The binder covers an extended strand near the N-terminus of a small heat shock protein from Piroplasmida, along with the proline-rich loop that follows it. The structures are computed, so every effect on binding described here is a prediction, not a measurement.

Target sequence: MYKTQNKLSGENRRNHSEKPSVIYKPSTTVPQNTLLEIPPPKELENPITFNPTVDTFFDADNNKLVLLMELPGFSSTDINVECGWGELIISGPRNKDELYEKFGNNLDIHIRERKVGYFYRRFKLPNNAIDKSISVGYSNGILDIRIECSQFSEMRRVQIDAKA

Starting minibinder: GNYRETFDFDSNEDAYEFADLIFYAFGLVPVEEDDEDANYVLVELYDEDGDMNLYTLEIEDGEITIELVEGDEDSFEYFAYVIGWYYDQ

Here is the predicted structure of the unmutated complex.
Amino acid sequence: MYKTQNKLSGENRRNHSEKPSVIYKPSTTVPQNTLLEIPPPKELENPITFNPTVDTFFDADNNKLVLLMELPGFSSTDINVECGWGELIISGPRNKDELYEKFGNNLDIHIRERKVGYFYRRFKLPNNAIDKSISVGYSNGILDIRIECSQFSEMRRVQIDAKA
Amino acid sequence: GNYRETFDFDSNEDAYEFADLIFYAFGLVPVEEDDEDANYVLVELYDEDGDMNLYTLEIEDGEITIELVEGDEDSFEYFAYVIGWYYDQ
Repeated sequence: MYKTQNKLSGENRRNHSEKPSVIYKPSTTVPQNTLLEIPPPKELENPITFNPTVDTFFDADNNKLVLLMELPGFSSTDINVECGWGELIISGPRNKDELYEKFGNNLDIHIRERKVGYFYRRFKLPNNAIDKSISVGYSNGILDIRIECSQFSEMRRVQIDAKA
Repeated sequence: GNYRETFDFDSNEDAYEFADLIFYAFGLVPVEEDDEDANYVLVELYDEDGDMNLYTLEIEDGEITIELVEGDEDSFEYFAYVIGWYYDQ
């Protein structure tokens, strides 16, 4: 009767790579004609409680970035749009006490589904976006933002001497 | 913090898809693949002052683990914050 002593080394040999096979570095290729959503700052004055839906796209026939955001029932004075330093920020409040302020305190609420609180969405502009060209409209509950894009931003910025 | 963060996924395939999103969001591309078999990658990012920060990103058993190798601790906190934000989307 052979009683073989099994090697019960519970030792799990890990696959140790002494060096990685891949290094990821920033690309010298810069995306054009694209809005990339980026996170809000870690510390906001108001916590975000809802996110309005958006469409973003590049209108190639007109060389414009377009953002369409659904904001039904907002006053245009409550919608903040900030554009500069390569960023587009859209934010604003929706007062959760609106019902009581408008109709009084004696309400028998049956359904309450409308989004309230604060929204904040932040986008990185492509390097060929012309920040100063921003146009903002608000109609039929849709915020409509358009930003022109250039076709030659990198070559002109890098090459031209300051005196010319 | 300990400058190490872990993010769980249902599978390694989901973790790889998420890593590709992260590389895209940071504008990162692979530079020089030396061998076929890597268990982690290095990520180089530069802060506002132009200083380099170096991180590992490892995918194992449906987890992505990021860890600061060299650099500024505030830069790691931002890196982890951005990844966490996309993770929660």

At the start, the binder's second and third strands and nearby loop residues hydrogen-bond to the backbone of target Val22 through Lys25 and Ser27. Binder Glu44 forms a salt bridge with target Lys25, while the second helix lies against target Glu37 through Lys42. Each variant is built on and compared with the best design so far, the incumbent.

Tyr81→Leu, in the binder's second helix, is predicted to leave binding about the same. The tyrosine rests against target Pro39 and Lys42 and hydrogen-bonds to the backbone of Pro40, whereas leucine keeps only Pro39. Binder Val82 gains target Ile38 as binder Trp85 loses Ile38 and Pro40. The tyrosine's hydrogen bond appears dispensable, but with nothing gained overall, the starting design remains the incumbent.

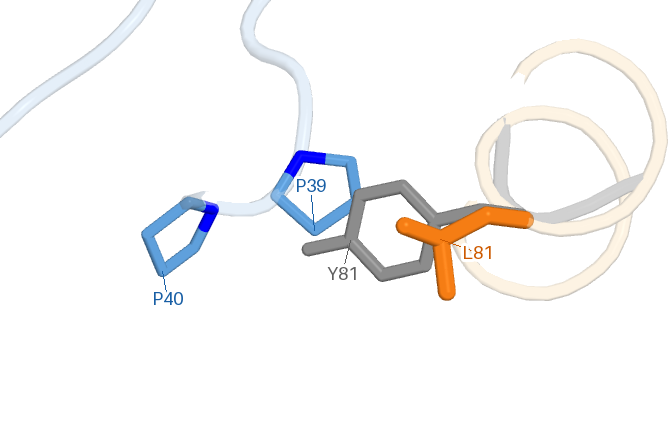
Tyr81→Leu beside target Pro39 and Pro40, with the old binder laid onto the new pose, the old side chain gray, the new one orange and target residues blue. Here and below, any dashes link polar atoms that lie close in one sampled model; some don't hold up in repeat predictions, and the text doesn't count them.

One turn along that helix, Trp85→Val is predicted to diminish binding. The broad indole spans target Glu37, Ile38, Pro39 and Pro40, and with valine the complex cannot be modeled with confidence. A small branched side chain probably cannot cover this stretch, and Trp85 stays.

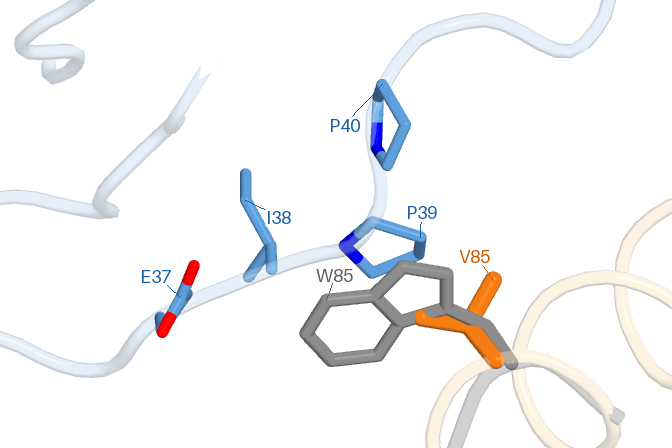
Trp85→Val, with the variant laid onto the earlier pose near target Glu37 through Pro40.

Tyr24→Phe, in the binder's first helix, is predicted to boost binding. The tyrosine only grazes target Thr34 and Leu36, but phenylalanine settles against Pro31 and Leu36 as the binder repositions. Without a hydroxyl that needs water or a polar partner, the ring plausibly fits these nonpolar neighbors better. This variant becomes the incumbent.

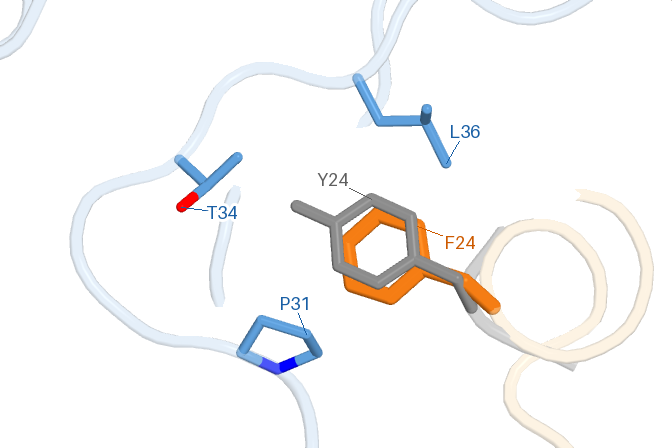
Tyr24→Phe near target Pro31, Thr34 and Leu36.

Predicted binding hardly changes with Glu58→Gln, in the binder's fourth strand. The glutamate just brushes target His16, and the neutral glutamine finds no lasting partner. In the adjusted pose, binder Tyr40 touches target Glu18 and hydrogen-bonds to its backbone, with no evident net benefit. The substitution is dropped.

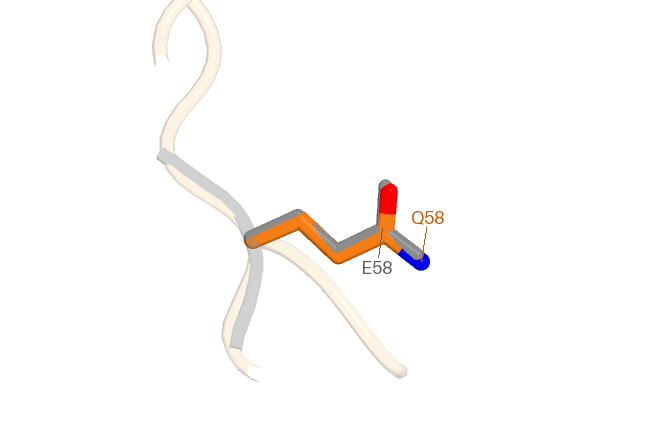
Glu58→Gln, with the old binder laid onto the new pose and no target residue close enough to draw.

Met52→Tyr, in the same strand, also has little predicted effect. Methionine touches target Met1, while tyrosine makes no consistent contact. That encounter with the very tip of the target chain seems to contribute little, and the incumbent stands.

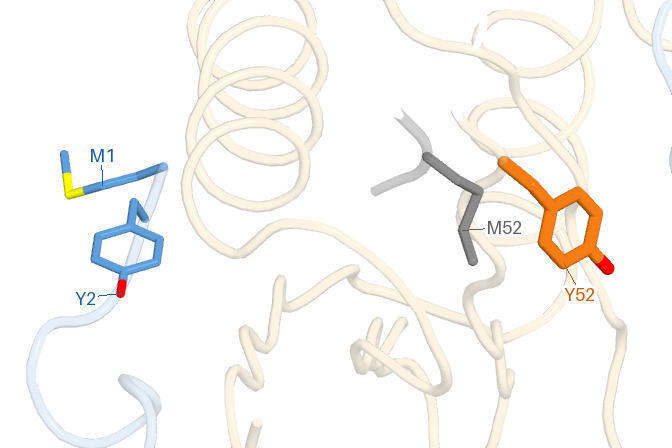
Met52→Tyr near target Met1 and Tyr2.

Combining Val69→Glu in the binder's fifth strand with Tyr81→Leu is predicted to diminish binding. Valine has no regular partner, whereas glutamate meets and hydrogen-bonds to target His16. Leu81 again keeps only target Pro39. The binder moves, its Phe24 losing target Pro31 and Leu36 and its Trp85 losing Ile38. Since Tyr81→Leu alone was neutral in the starting design, suspicion falls on Glu69 or the combination, and the new polar contact may not repay the lost nonpolar ones. Neither substitution is kept.

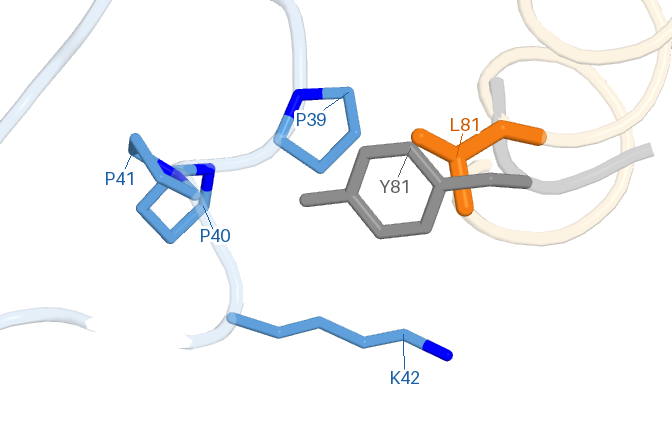
Tyr81→Leu near target Pro39, Pro40, Pro41 and Lys42.

Reversing a charge in the binder's fifth strand with Glu70→Lys leaves predicted binding essentially unchanged. Glutamate has only a marginal contact with target Tyr2, and lysine has no persistent one. The pose moves, but charge seems unimportant at this peripheral position, and Glu70 stays.

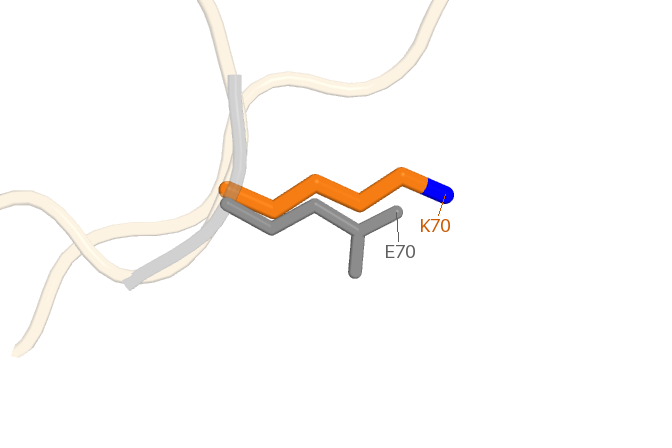
Glu70→Lys, with the old binder laid onto the new pose and no target residue within drawing range.

For Leu54→Lys, in the binder's fourth strand, the prediction is likewise no real change. Leucine skims target Tyr2, and lysine engages nothing reliably in the altered pose. There is apparently little hydrophobic contact to lose here, and the incumbent is retained.

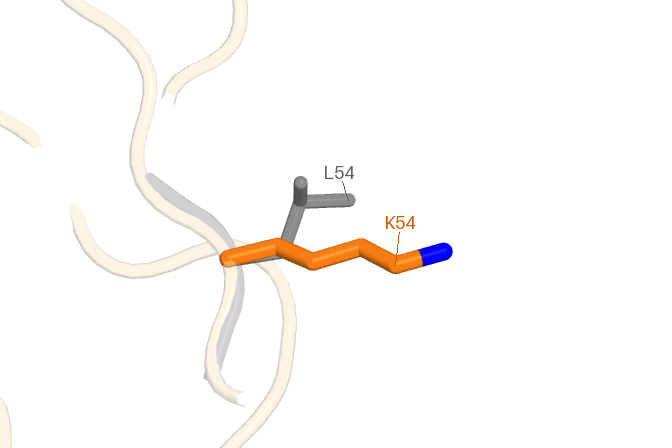
Leu54→Lys, with the old binder laid onto the new pose and no target residue near enough to show.

Glu32→Ala and Ala38→Gly, which trim the loop between the binder's second and third strands, are together predicted to make little difference. Glu32 lightly touches target Ser21 through Ile23, and alanine gives that up. Ala38 sits against target Ser21, while glycine only brushes Lys19 through Ser21. The binder also shifts, taking its Phe24 off target Pro31. These contacts appear minor, and the pair is not carried forward.

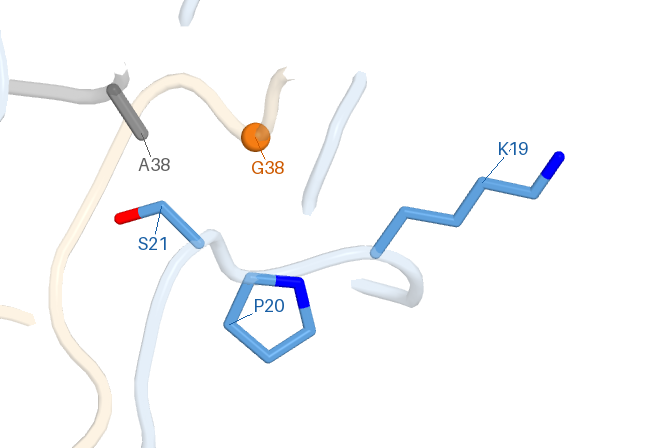
Ala38→Gly near target Lys19, Pro20 and Ser21, with the old binder laid onto the new pose.

Trp85→Arg, in the binder's second helix, is predicted to diminish binding sharply. As with valine, the model gives no reliable placement to replace the tryptophan's hold on target Glu37 through Pro40. Arginine is long and could in principle pair with Glu37, so the two results suggest that this site needs a broad, largely nonpolar face more than reach or charge. Trp85 is retained.

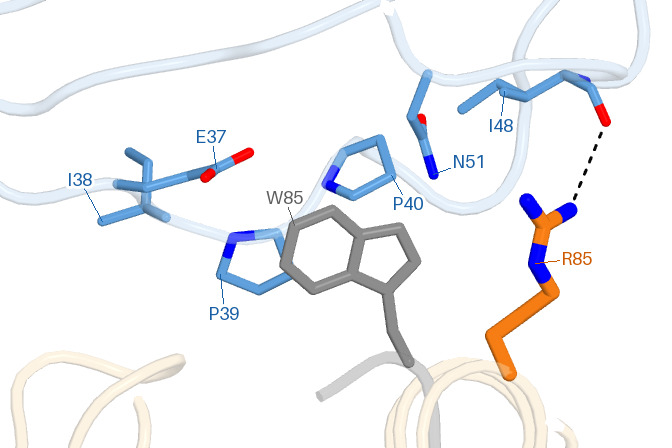
Trp85→Arg with target Glu37 through Pro40, Ile48 and Asn51.

Phe23→Trp in the binder's first helix, together with Leu42→Gln in its third strand, is predicted to diminish binding. The larger ring keeps target Tyr24 and adds Pro26. However, Leu42 lies against target Pro20 and Ile23 and makes backbone hydrogen bonds to Val22 and Tyr24, and glutamine holds none of these in what is now a different binding arrangement. A polar side chain may unsettle the strand pairing, though neither substitution is tested alone. Both are discarded.

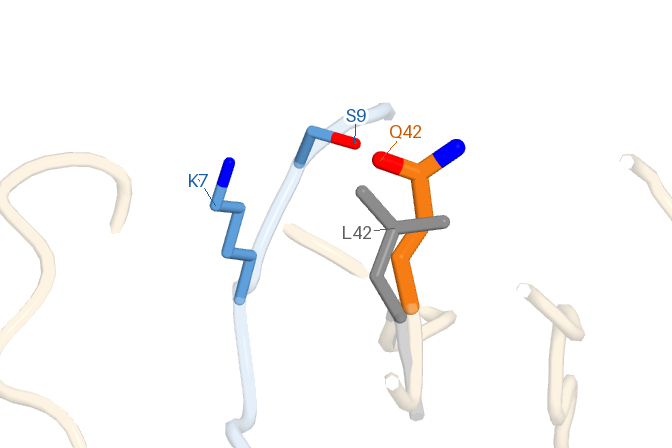
Leu42→Gln near target Lys7 and Ser9, with the old binder laid onto the new pose.

At the same third-strand position, Leu42→Tyr is predicted to boost binding greatly. Tyrosine preserves the contacts with target Pro20 and Ile23 and the backbone bonds to Val22 and Tyr24, while a change in pose brings binder Ala38 against target Val22. Such similar contacts do not fully explain so large a gain, but a flat ring may cover the proline and isoleucine more completely. This variant is the new incumbent.

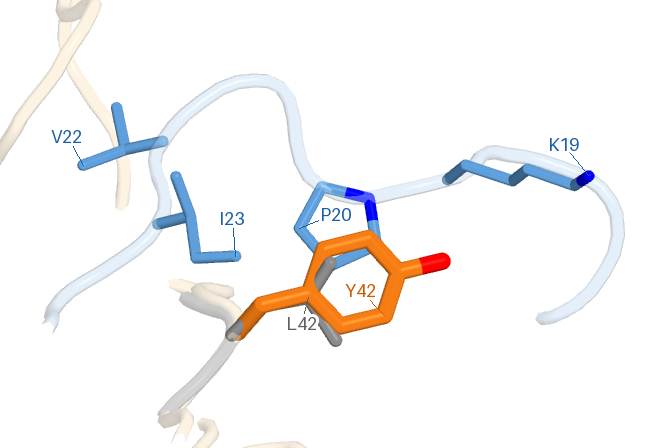
Leu42→Tyr near target Lys19, Pro20, Val22 and Ile23, with the old binder laid onto the new pose.

A steep drop in binding is predicted for Val31→Trp with Asn39→Val, both in the loop before the binder's third strand. Trp31 keeps the backbone bond to target Ile23 and the contact with Lys25, and adds side-chain contact with Ile23. Val39 trades a faint contact with target Leu8 for a backbone bond to Pro20. Yet the binder moves, and its Tyr40 and Tyr42 both come off target Pro20. Losing that aromatic cover may outweigh the additions, although the responsible substitution cannot be singled out. The pair is rejected.

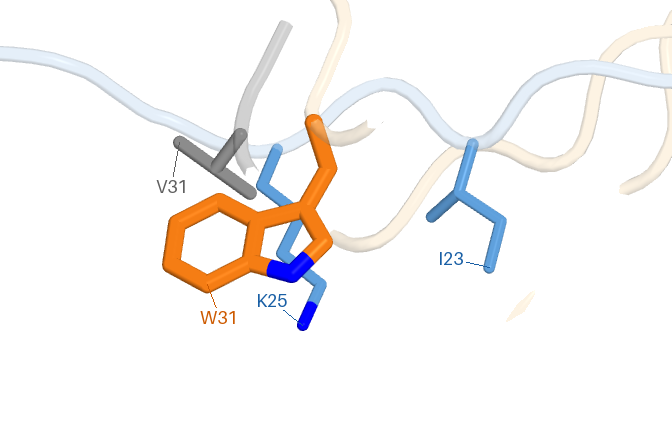
Val31→Trp beside target Ile23 and Lys25.

Tyr86→Phe, in the binder's second helix, is predicted to diminish binding severely. Tyrosine hydrogen-bonds to the backbone of target Glu37 and leans on Pro39, while phenylalanine, in a displaced pose, scarcely reaches Glu37. The same chemical change was favorable at binder position 24, but here the hydroxyl has a partner and probably anchors the helix. Tyr86 stays.

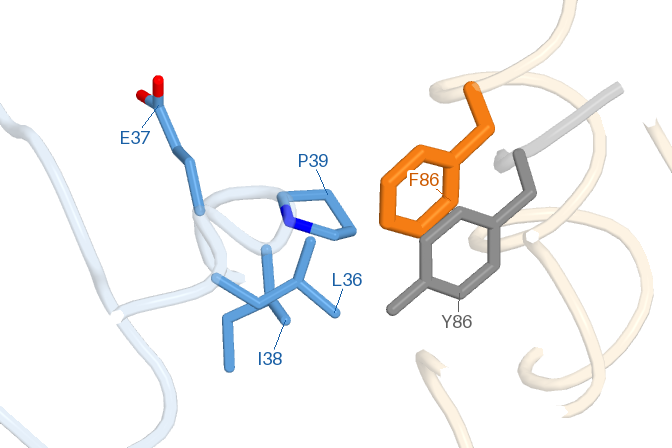
Tyr86→Phe near target Leu36, Glu37, Ile38 and Pro39.

Back in the binder's third strand, Tyr42→Met is predicted to diminish binding. The pose changes, yet methionine keeps target Pro20 and Ile23 and the backbone bonds to Val22 and Tyr24. The contacts alone do not explain the loss, though a flexible chain may fit less snugly than a rigid ring. The incumbent holds.

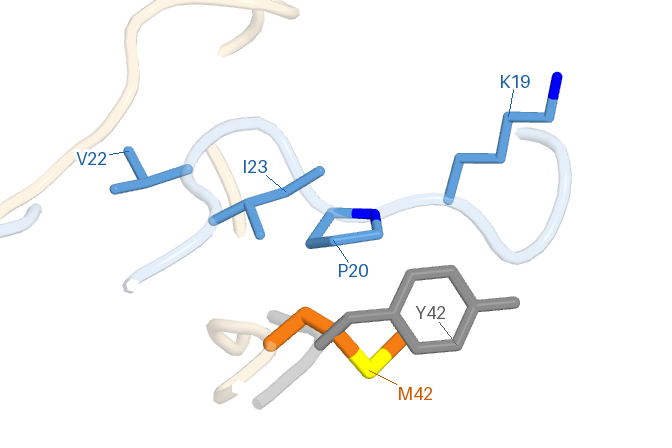
Tyr42→Met near target Lys19, Pro20, Val22 and Ile23.

Tyr42→Ile is also predicted to diminish binding. Isoleucine retains the backbone bonds and target Ile23, but touches Ser21 instead of Pro20 as the binder resettles. With leucine, methionine and isoleucine all behind tyrosine, hydrophobicity alone seems insufficient, and the ring or its hydroxyl probably matters. Tyr42 remains.

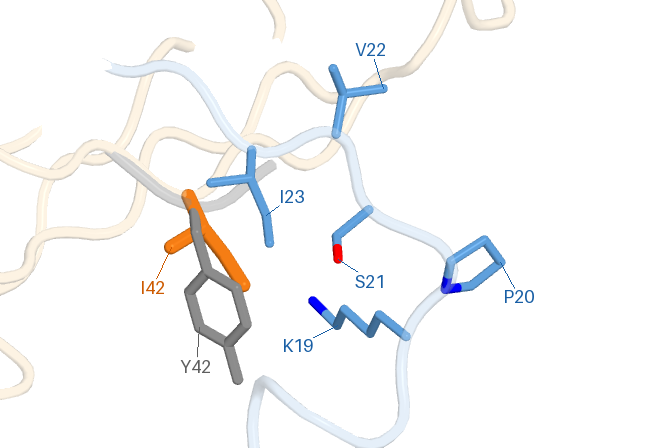
Tyr42→Ile beside target Lys19 through Ile23.

Ala25→Met in the binder's first helix, combined with Tyr46→Pro in its third strand, is predicted to boost binding. Alanine hardly reaches target Leu36, whereas the longer, nonpolar methionine lies against it and hydrogen-bonds through its backbone to Gln32. Proline gives up most of the tyrosine's contact with target Pro26. In the new pose, binder Phe24 also bonds through its backbone to target Gln32, binder Phe26 meets target Lys124, and binder Tyr78 hydrogen-bonds to target Glu87, while binder Trp85 loses target Pro40. The wider footprint plausibly explains the gain, but credit cannot be divided between the substitutions. Both are kept.

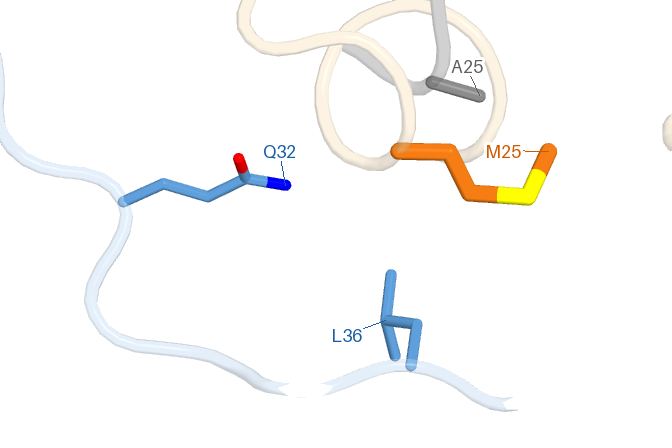
Ala25→Met beside target Gln32 and Leu36.

That variant is the best design overall, carrying Tyr24→Phe, Ala25→Met, Leu42→Tyr and Tyr46→Pro. Its interface is modeled with confidence, and it is predicted to bind far better than the starting design.

Final sequence: GNYRETFDFDSNEDAYEFADLIFFMFGLVPVEEDDEDANYVYVELPDEDGDMNLYTLEIEDGEITIELVEGDEDSFEYFAYVIGWYYDQ

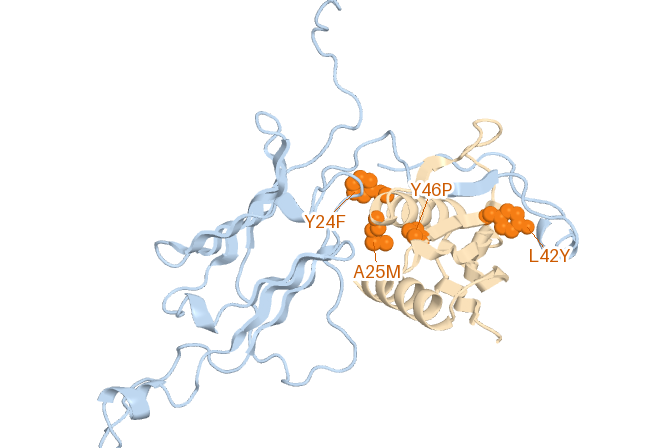
The final complex, with the target pale blue, the binder pale orange and the side chains that differ from the start as orange spheres.

Against this target, the predictions favor a binder that pairs with the backbone of target Val22 through Ser27, here through binder positions 27, 29, 31, 42 and 44. Tyrosine is the preferred side chain at binder position 42, covering target Pro20 and Ile23. The target's Glu37 through Pro39 stretch favors the broad ring of binder Trp85 and the hydroxyl of binder Tyr86, while target Leu36 suits nonpolar side chains such as binder Phe24 and Met25, the latter tested only alongside Pro46. The final model also has salt bridges from binder Glu44 to target Lys25 and from binder Glu60 to target Arg13, though neither is probed by a substitution.

The predictions argue against a small or charged residue at binder position 85, removing the hydroxyl at 86, aliphatic replacements for Tyr42, and changes that pull the third strand's tyrosines off target Pro20. The substitutions at peripheral binder positions 52, 54, 58 and 70 offer no predicted gain, and an added hydrogen bond appears to be a poor trade when established nonpolar contacts are lost with it.